# Replacements in a minibinder against a Photobacterium zinc finger protein

The target was an ogr/Delta-like zinc finger family protein from Photobacterium.

Target sequence: MSTYKPMCPQCHSIHTIIRTSRRTTPTFQTLYCDCLNEHCMTRFVVESATTHIIHSMFEDKPLSIKTSKQEDQLTLNL

Starting minibinder (84 residues): SPEEMVENAQANIADIKEMVKNKGPNPEVEEAVKKGLPQAEQLVDEAAEIAKEGPEAEDEVQKIVDQAIDIINPIYKIIIKVYG

This is the structural model for those sequences.
């Protein structure tokens, strides 16, 4: 099973490991990472966030034609 | 969550095993795996048991997983050195 390998921000190597993670909300987590490049060995943080829903089975209307209020008549992810 | 921490550590161990399986024998890699991987597996198994206690176990699970990752990192470095 492969794991997600964040690219090191210093040397751009993909030889990295996620040491641990903290999920502060259901849609946001912080990943604490090590670069395994022996010439770099940077420790870095990745913040991963779900920002928008494109589609959900819990929606009962088409994205392009529904508004609930004038201020929300067009949402970015519709 | 404690469960996600355990799953990540388990995935790292599985990744090492797959890389060793697919890349052919090397004495330095085999020695590193033999000395370290069983210990890392034991720590992750302990962390998995503690994770069943629920979200309040997060700090304890993180400490144990952190120890396991400290064992895993040198093994990864040897694998990268040998196999590229």
């Amino acid at each position: 099973m492969s794991t997600y390998k964040p690219m090191c921000p210093q040397c751009h190597s993909i030889h990295t490991i996620i040491r641990t993670s903290r999920r502060t909300t259901p849609t946001f987590q912080t990943l604490y990472c090590d670069c395994l490049n022996e010439h770099c060995m940077t420790r870095f943080v990745v913040e991963s966030a779900t920002t928008h829903i494109i589609h959900s089975m819990f929606e009962d209307k088409p994205l392009s034609i529904k508004t609930s209020k004038q201020e929300d008549q067009l949402t970015l992810n519709l | 969550s404690p469960e996600e921490m355990v799953e990540n550590a388990q995935a790292n161990i599985a990744d090492i095993k797959e890389m060793v399986k697919n890349k052919g024998p090397n004495p330095e890699v085999e020695e590193a795996v033999k000395k370290g991987l069983p210990q890392a597996e034991q720590l992750v198994d302990e962390a998995a048991e503690i994770a069943k206690e629920g979200p309040e176990a997060e700090d304890e699970v993180q400490k144990i997983v952190d120890q396991a990752i400290d064992i895993i990192n040198p093994i990864y470095k040897i694998i990268i050195k040998v196999y590229g």

All structures and binding outcomes here were computed, and none was measured.

## D15E/D66Q

The first mutant changed two acidic binder residues: D15 in helix 1, which formed a salt bridge with target K5, and D66 in helix 3, which formed one with target R19. It scored far below the starting design, which remained the incumbent. No reliable binding arrangement emerged. D15E kept its charge whereas D66Q removed one, so weaker pairing with R19 was a plausible cause.

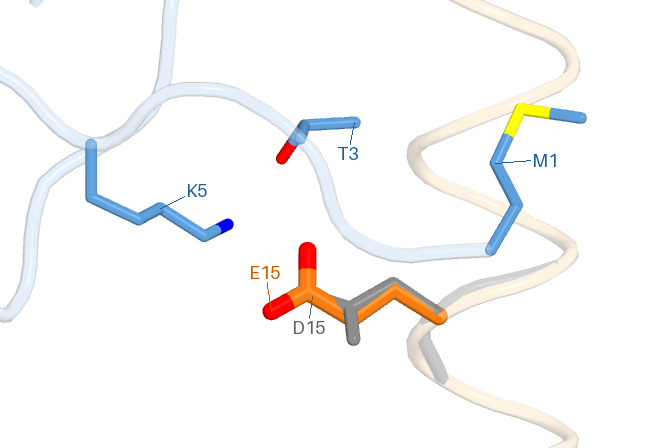
D15E near target M1, T3 and K5, with the mutant overlaid on the earlier design's pose (old side chain gray, new one orange, target residues blue). Dashes in these pictures mark polar contacts in a single prediction; the discussion ignores those that don't recur across predictions.

## D15G/N73E

Binder D15, the partner of target K5, became glycine. N73 in helix 3, which hydrogen-bonded to target D34 and lay against L36, became glutamate. The pair was predicted to be damaging, and the binder's placement was uncertain. Glycine cannot form a salt bridge and tends to loosen helices, while glutamate may have been repelled by D34.

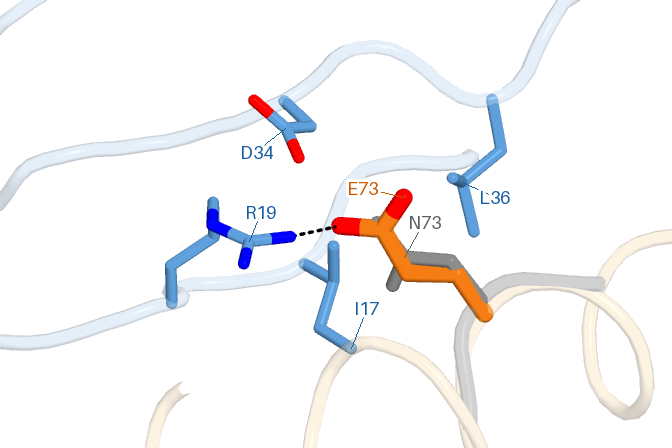
N73E with target I17, R19, D34 and L36.

## E4H/Q62T

Binder E4 in helix 1 rested against target R23 and formed a salt bridge with it. Q62 in helix 3 touched target T20 and hydrogen-bonded to R22. Replacing them with histidine and threonine gave a mutant that ranked lower, with no dependable model of the complex. Histidine lacks the negative charge that complements R23, and β-branched threonine suits helices poorly, so either could have contributed.

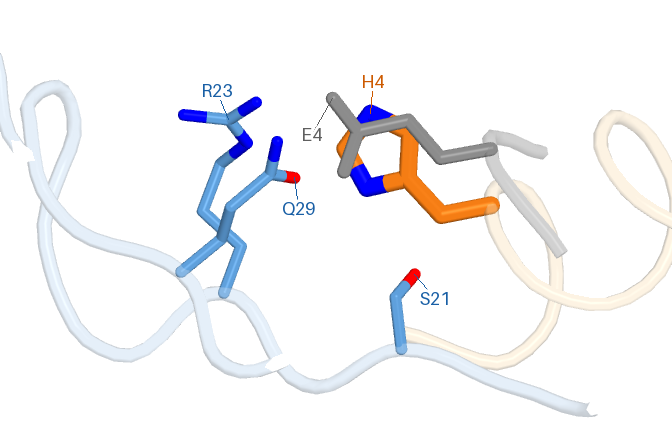
E4H with target S21, R23 and Q29.

## V65L/I69L

Two helix 3 residues became leucine: V65, which grazed target R19, and I69, which sat against target I17 and R19. Computed binding fell far below the incumbent's, and the complex could not be modelled with confidence. Both replacements preserved hydrophobicity, suggesting that side-chain size or shape mattered against this target strand.

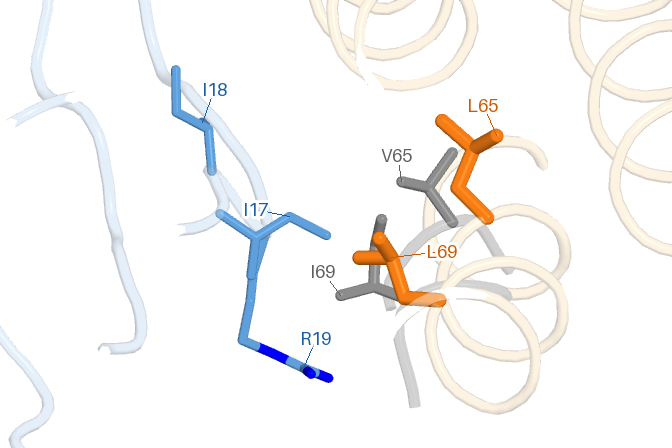
I69L and V65L with target I17, I18 and R19.

## D15E/N73S

This mutant lengthened binder D15, the salt-bridge partner of target K5, and shortened N73, which contacted target D34 and L36. The combination was expected to enhance affinity and became the incumbent.

E15 kept the K5 bridge, touched target S2 and T3, and hydrogen-bonded to both the backbone and side chain of T3. S73 only brushed target I17, R19 and L36. Elsewhere, hydrogen bonds from binder N12 to the target I18 backbone and from binder Y76 to target K5 disappeared. Glutamate's extra reach may have helped engage the target's N-terminus, although serine's share was unknown. The result also cast suspicion on D66Q in the first mutant.

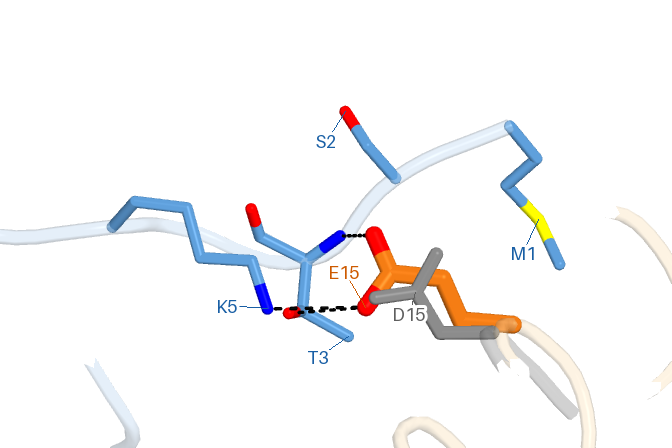
D15E with target M1, S2, T3 and K5.

## I69A/K81R

Binder I69, lying against target I17 and R19, was cut to alanine, while K81, which had no persistent target contact, became arginine. These replacements were predicted to diminish binding.

A69 still touched R19 but no longer reached I17, and R81 formed a salt bridge with target E38. Binder M5 met target S21, N12 regained its bond to the I18 backbone, and S73 bonded to D34, but E15 lost its contacts with S2 and T3. The new interactions apparently did not make up for the losses at I17 and the target's N-terminus.

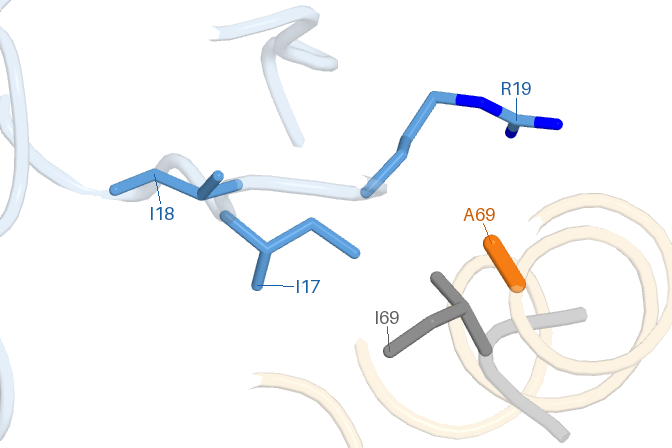
I69A with target I17, I18 and R19.

## E7A/K81R

Neither binder E7 in helix 1 nor K81 in helix 3 made lasting contact with the target. Their replacement by alanine and arginine was predicted to be tolerated, ranking about level with the incumbent, which was retained. Neither new residue engaged the target consistently, so the earlier R81 bridge to E38 did not recur. This made I69A the likelier source of the previous mutant's decline.

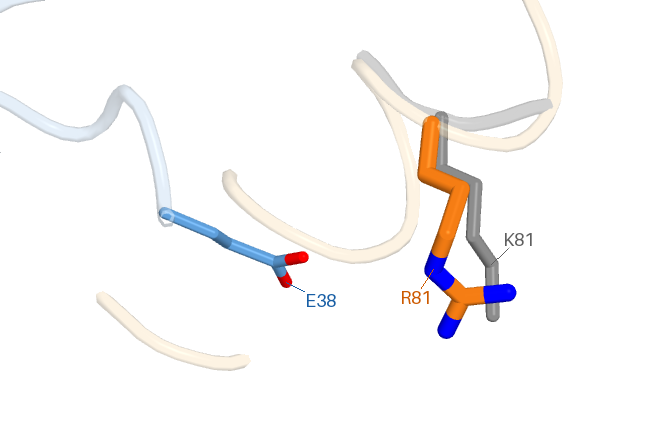
K81R with target E38.

## D70L/I80V

In helix 3, leucine replaced binder D70, a salt-bridge partner of target R19, and valine replaced I80, which nestled against target H15 and L36. The mutant ranked much lower and had no trustworthy bound geometry. As with D66Q, an acid facing R19 had been removed, although the shorter valine might also have weakened packing against the target's loops.

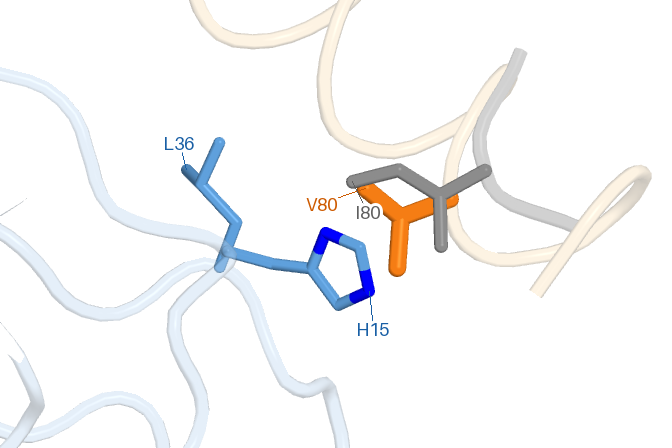
I80V with target H15 and L36.

## N12R/E15L

Binder N12 in helix 1 touched target I17, while E15 engaged target S2, T3 and K5. Introducing arginine and leucine was expected to reduce affinity sharply. The modelling did not settle on a convincing complex. Leucine could supply neither the salt bridge nor the side-chain hydrogen bonds of E15, and arginine added bulk and positive charge near an already basic surface.

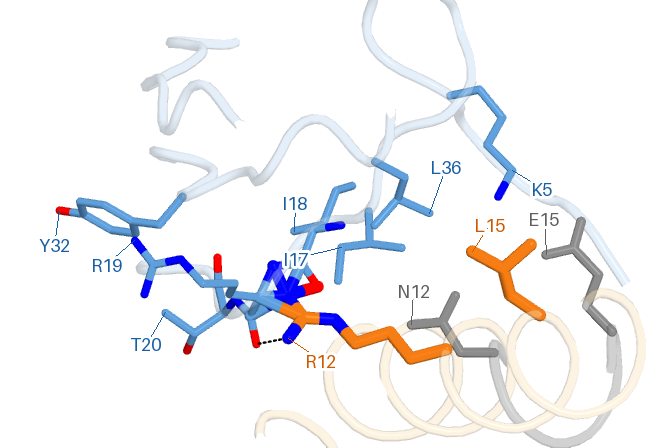
N12R and E15L with target K5, I17, I18, R19, T20, Y32 and L36.

## N12K/E58I

Lysine replaced binder N12, the neighbor of target I17, and isoleucine replaced E58 in helix 3, which lay along target R22 and paired with its charge. This mutant scored far below the incumbent, leaving its docking unresolved. Both replacements made the binder less negative, which probably suited the target's lysine and arginines poorly.

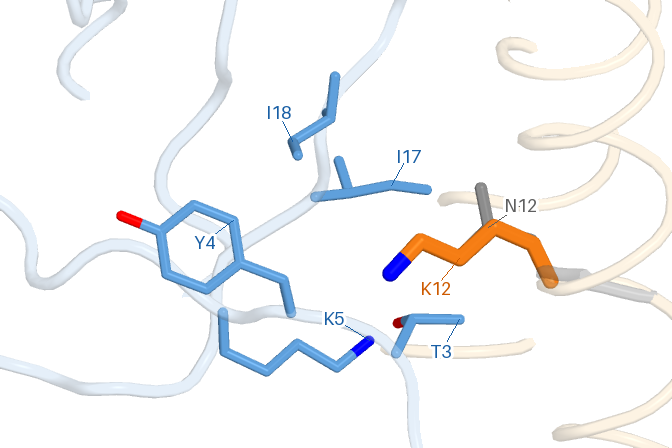
N12K near target T3, Y4, K5, I17 and I18, with the mutant overlaid on the earlier design's pose.

## E15D/Y76F

Binder E15, in contact with target S2, T3 and K5, reverted to aspartate. Y76 in helix 3, which covered target I17 and L36, lost its hydroxyl. The mutant ranked lower.

D15 kept the K5 bridge and a hydrogen bond to T3, but lost S2 and the bond to the T3 backbone. F76 retained the ring's contacts with I17 and L36. The visible changes pointed to aspartate's shorter reach, though a cost from removing the hydroxyl could not be excluded.

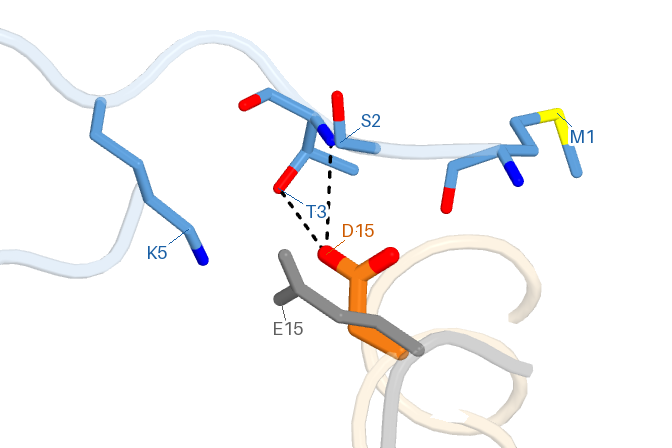
E15D with target M1, S2, T3 and K5.

## E7A/S73R

Alanine replaced binder E7, which had no regular target partner, and arginine replaced S73, which lightly touched target I17, R19 and L36. A steep loss of binding was predicted, and no credible pose was found. Because E7A had been tolerated alongside K81R, S73R was the likely cause. Arginine may have crowded the site or been repelled by R19. Together with the N73E mutant, this suggested that long, charged side chains fitted poorly here.

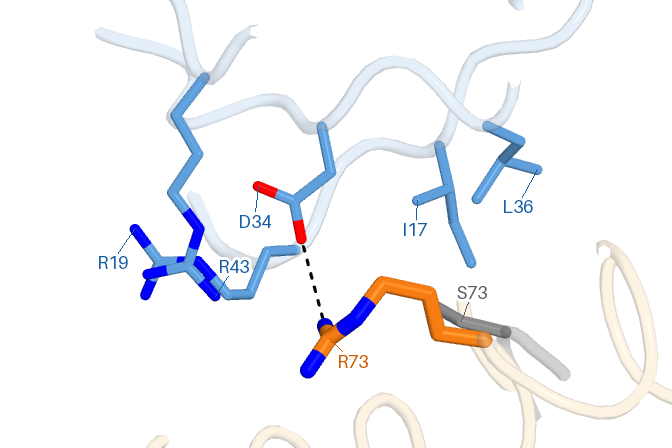
S73R with target I17, R19, D34, L36 and R43.

## Q62A/K77I

Two polar residues of helix 3 became nonpolar. Binder Q62 had touched target T20 and hydrogen-bonded to R22, while K77 lay against target L36 and E38. The replacements were predicted to boost binding greatly, and this mutant became the incumbent.

I77 contacted target L36 and M41, and A62 only skimmed T20 and R22. Binder M5 shifted from R22 to T20, and the backbone of E58 gained a hydrogen bond to R22, while E15 lost S2 and its bond to the T3 backbone. Isoleucine plausibly matched the hydrophobic loop patch better than lysine, and the small, helix-favoring alanine may have let the target strand settle closer. Their separate contributions were not established.

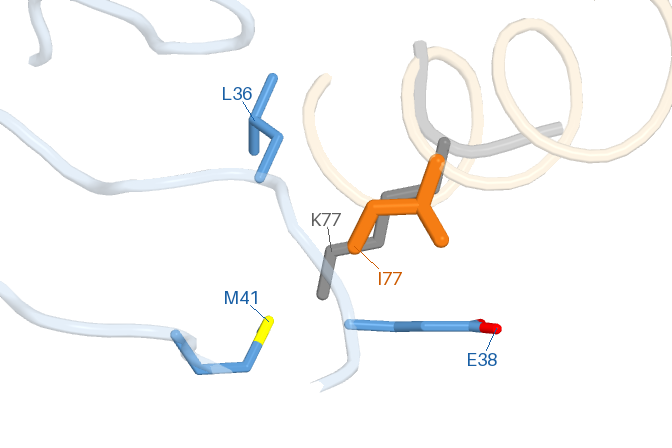
K77I with target L36, E38 and M41.

## A11D/E15D

Two helix 1 residues became aspartate: binder A11, which made glancing contact with target M1 and T3, and E15, which hydrogen-bonded to T3 and formed a salt bridge with K5. The result scored far below the incumbent.

D11 just reached target S2, and D15 kept the K5 bridge but lost T3. Further away, binder M5 moved from T20 back to R22, E4 lost its packing against R23, and the E58 backbone bond to R22 vanished, although N8 gained a bond to the R19 backbone. Helix 1 appeared to have shifted, perhaps because aspartate fitted poorly at position 11, reached less far at 15, or both.

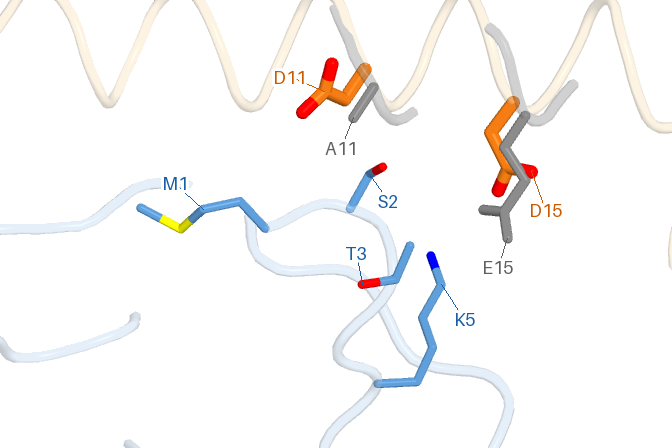
E15D and A11D with target M1, S2, T3 and K5.

## M5T/A62K

Binder M5 in helix 1, resting on target T20 and S21, became threonine. A62, in slight contact with target T20 and R22, became lysine. This pair was predicted to be strongly damaging.

T5 made only marginal contact with T20 and S21. K62 touched T20 and hydrogen-bonded to the S21 backbone, but R22 lost both its contacts with binder E58 and its salt bridge with D59. Lysine may have displaced R22 from those acidic partners, while threonine seemed too short to reproduce methionine's packing.

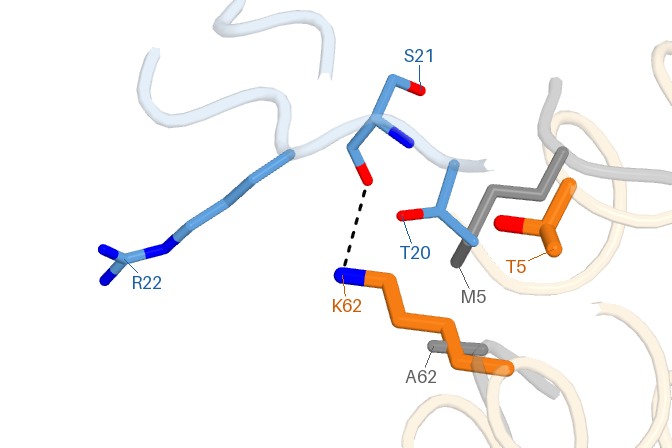
A62K and M5T with target T20, S21 and R22.

## N12M/I80T

Methionine replaced binder N12, beside target I17, and threonine replaced I80, against target H15. The mutant ranked much lower, with no well-defined placement on the target. Methionine, like arginine and lysine before it, may have been too long for position 12. Threonine, like valine, offered less hydrophobic surface at position 80. Neither position had been changed alone, so both explanations remained tentative.

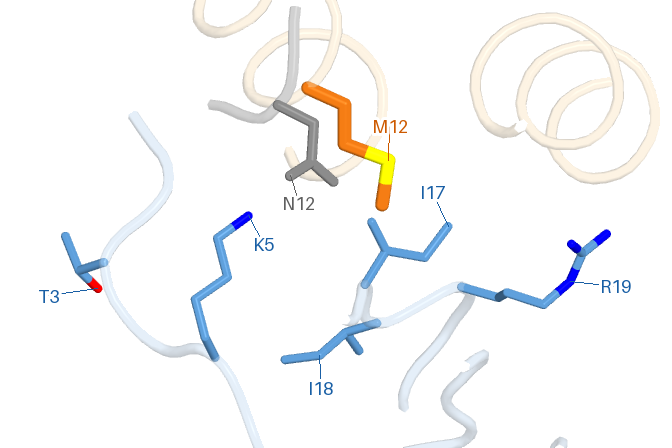
N12M with target T3, K5, I17, I18 and R19.

## What the predictions favored for this target

The best design carried D15E/Q62A/N73S/K77I. It ranked far above the start, and its interface was modelled with confidence.

Final sequence: SPEEMVENAQANIAEIKEMVKNKGPNPEVEEAVKKGLPQAEQLVDEAAEIAKEGPEAEDEVAKIVDQAIDIISPIYIIIIKVYG

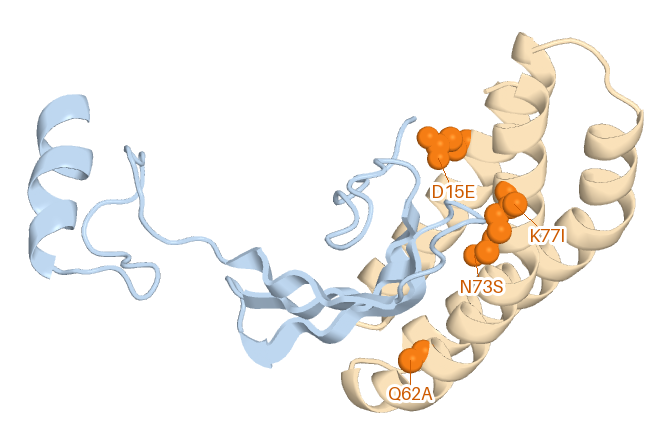
The whole final complex, with the target pale blue, the binder pale orange and side chains that differ from the start as orange spheres.

The predictions favored acidic binder residues opposite the target's basic ones: E4 at R23, E15 at K5, E58 and D59 at R22, and D66 and D70 at R19. At position 15, glutamate appeared preferable to aspartate, probably because it engaged T3 more readily.

Along the target strands, binder M5 covered T20 and S21, N8 hydrogen-bonded to the I18 backbone, N12 touched I17, and I69 lay against I17 and R19. Helix 3 continued with sizeable hydrophobic side chains: Y76 on I17 and L36, I77 on L36 and M41, and I80 on H15. Small residues at 62 and 73 accompanied the gains, while positions 7 and 81 seemed permissive.

The predictions disfavored removing the acids that faced the target's basic residues, placing long side chains at 12, introducing charge at 11, 62 or 73, and shrinking or reshaping the packing residues at 5, 65, 69 and 80. Because every mutant combined two replacements, these single-position preferences remained inferences.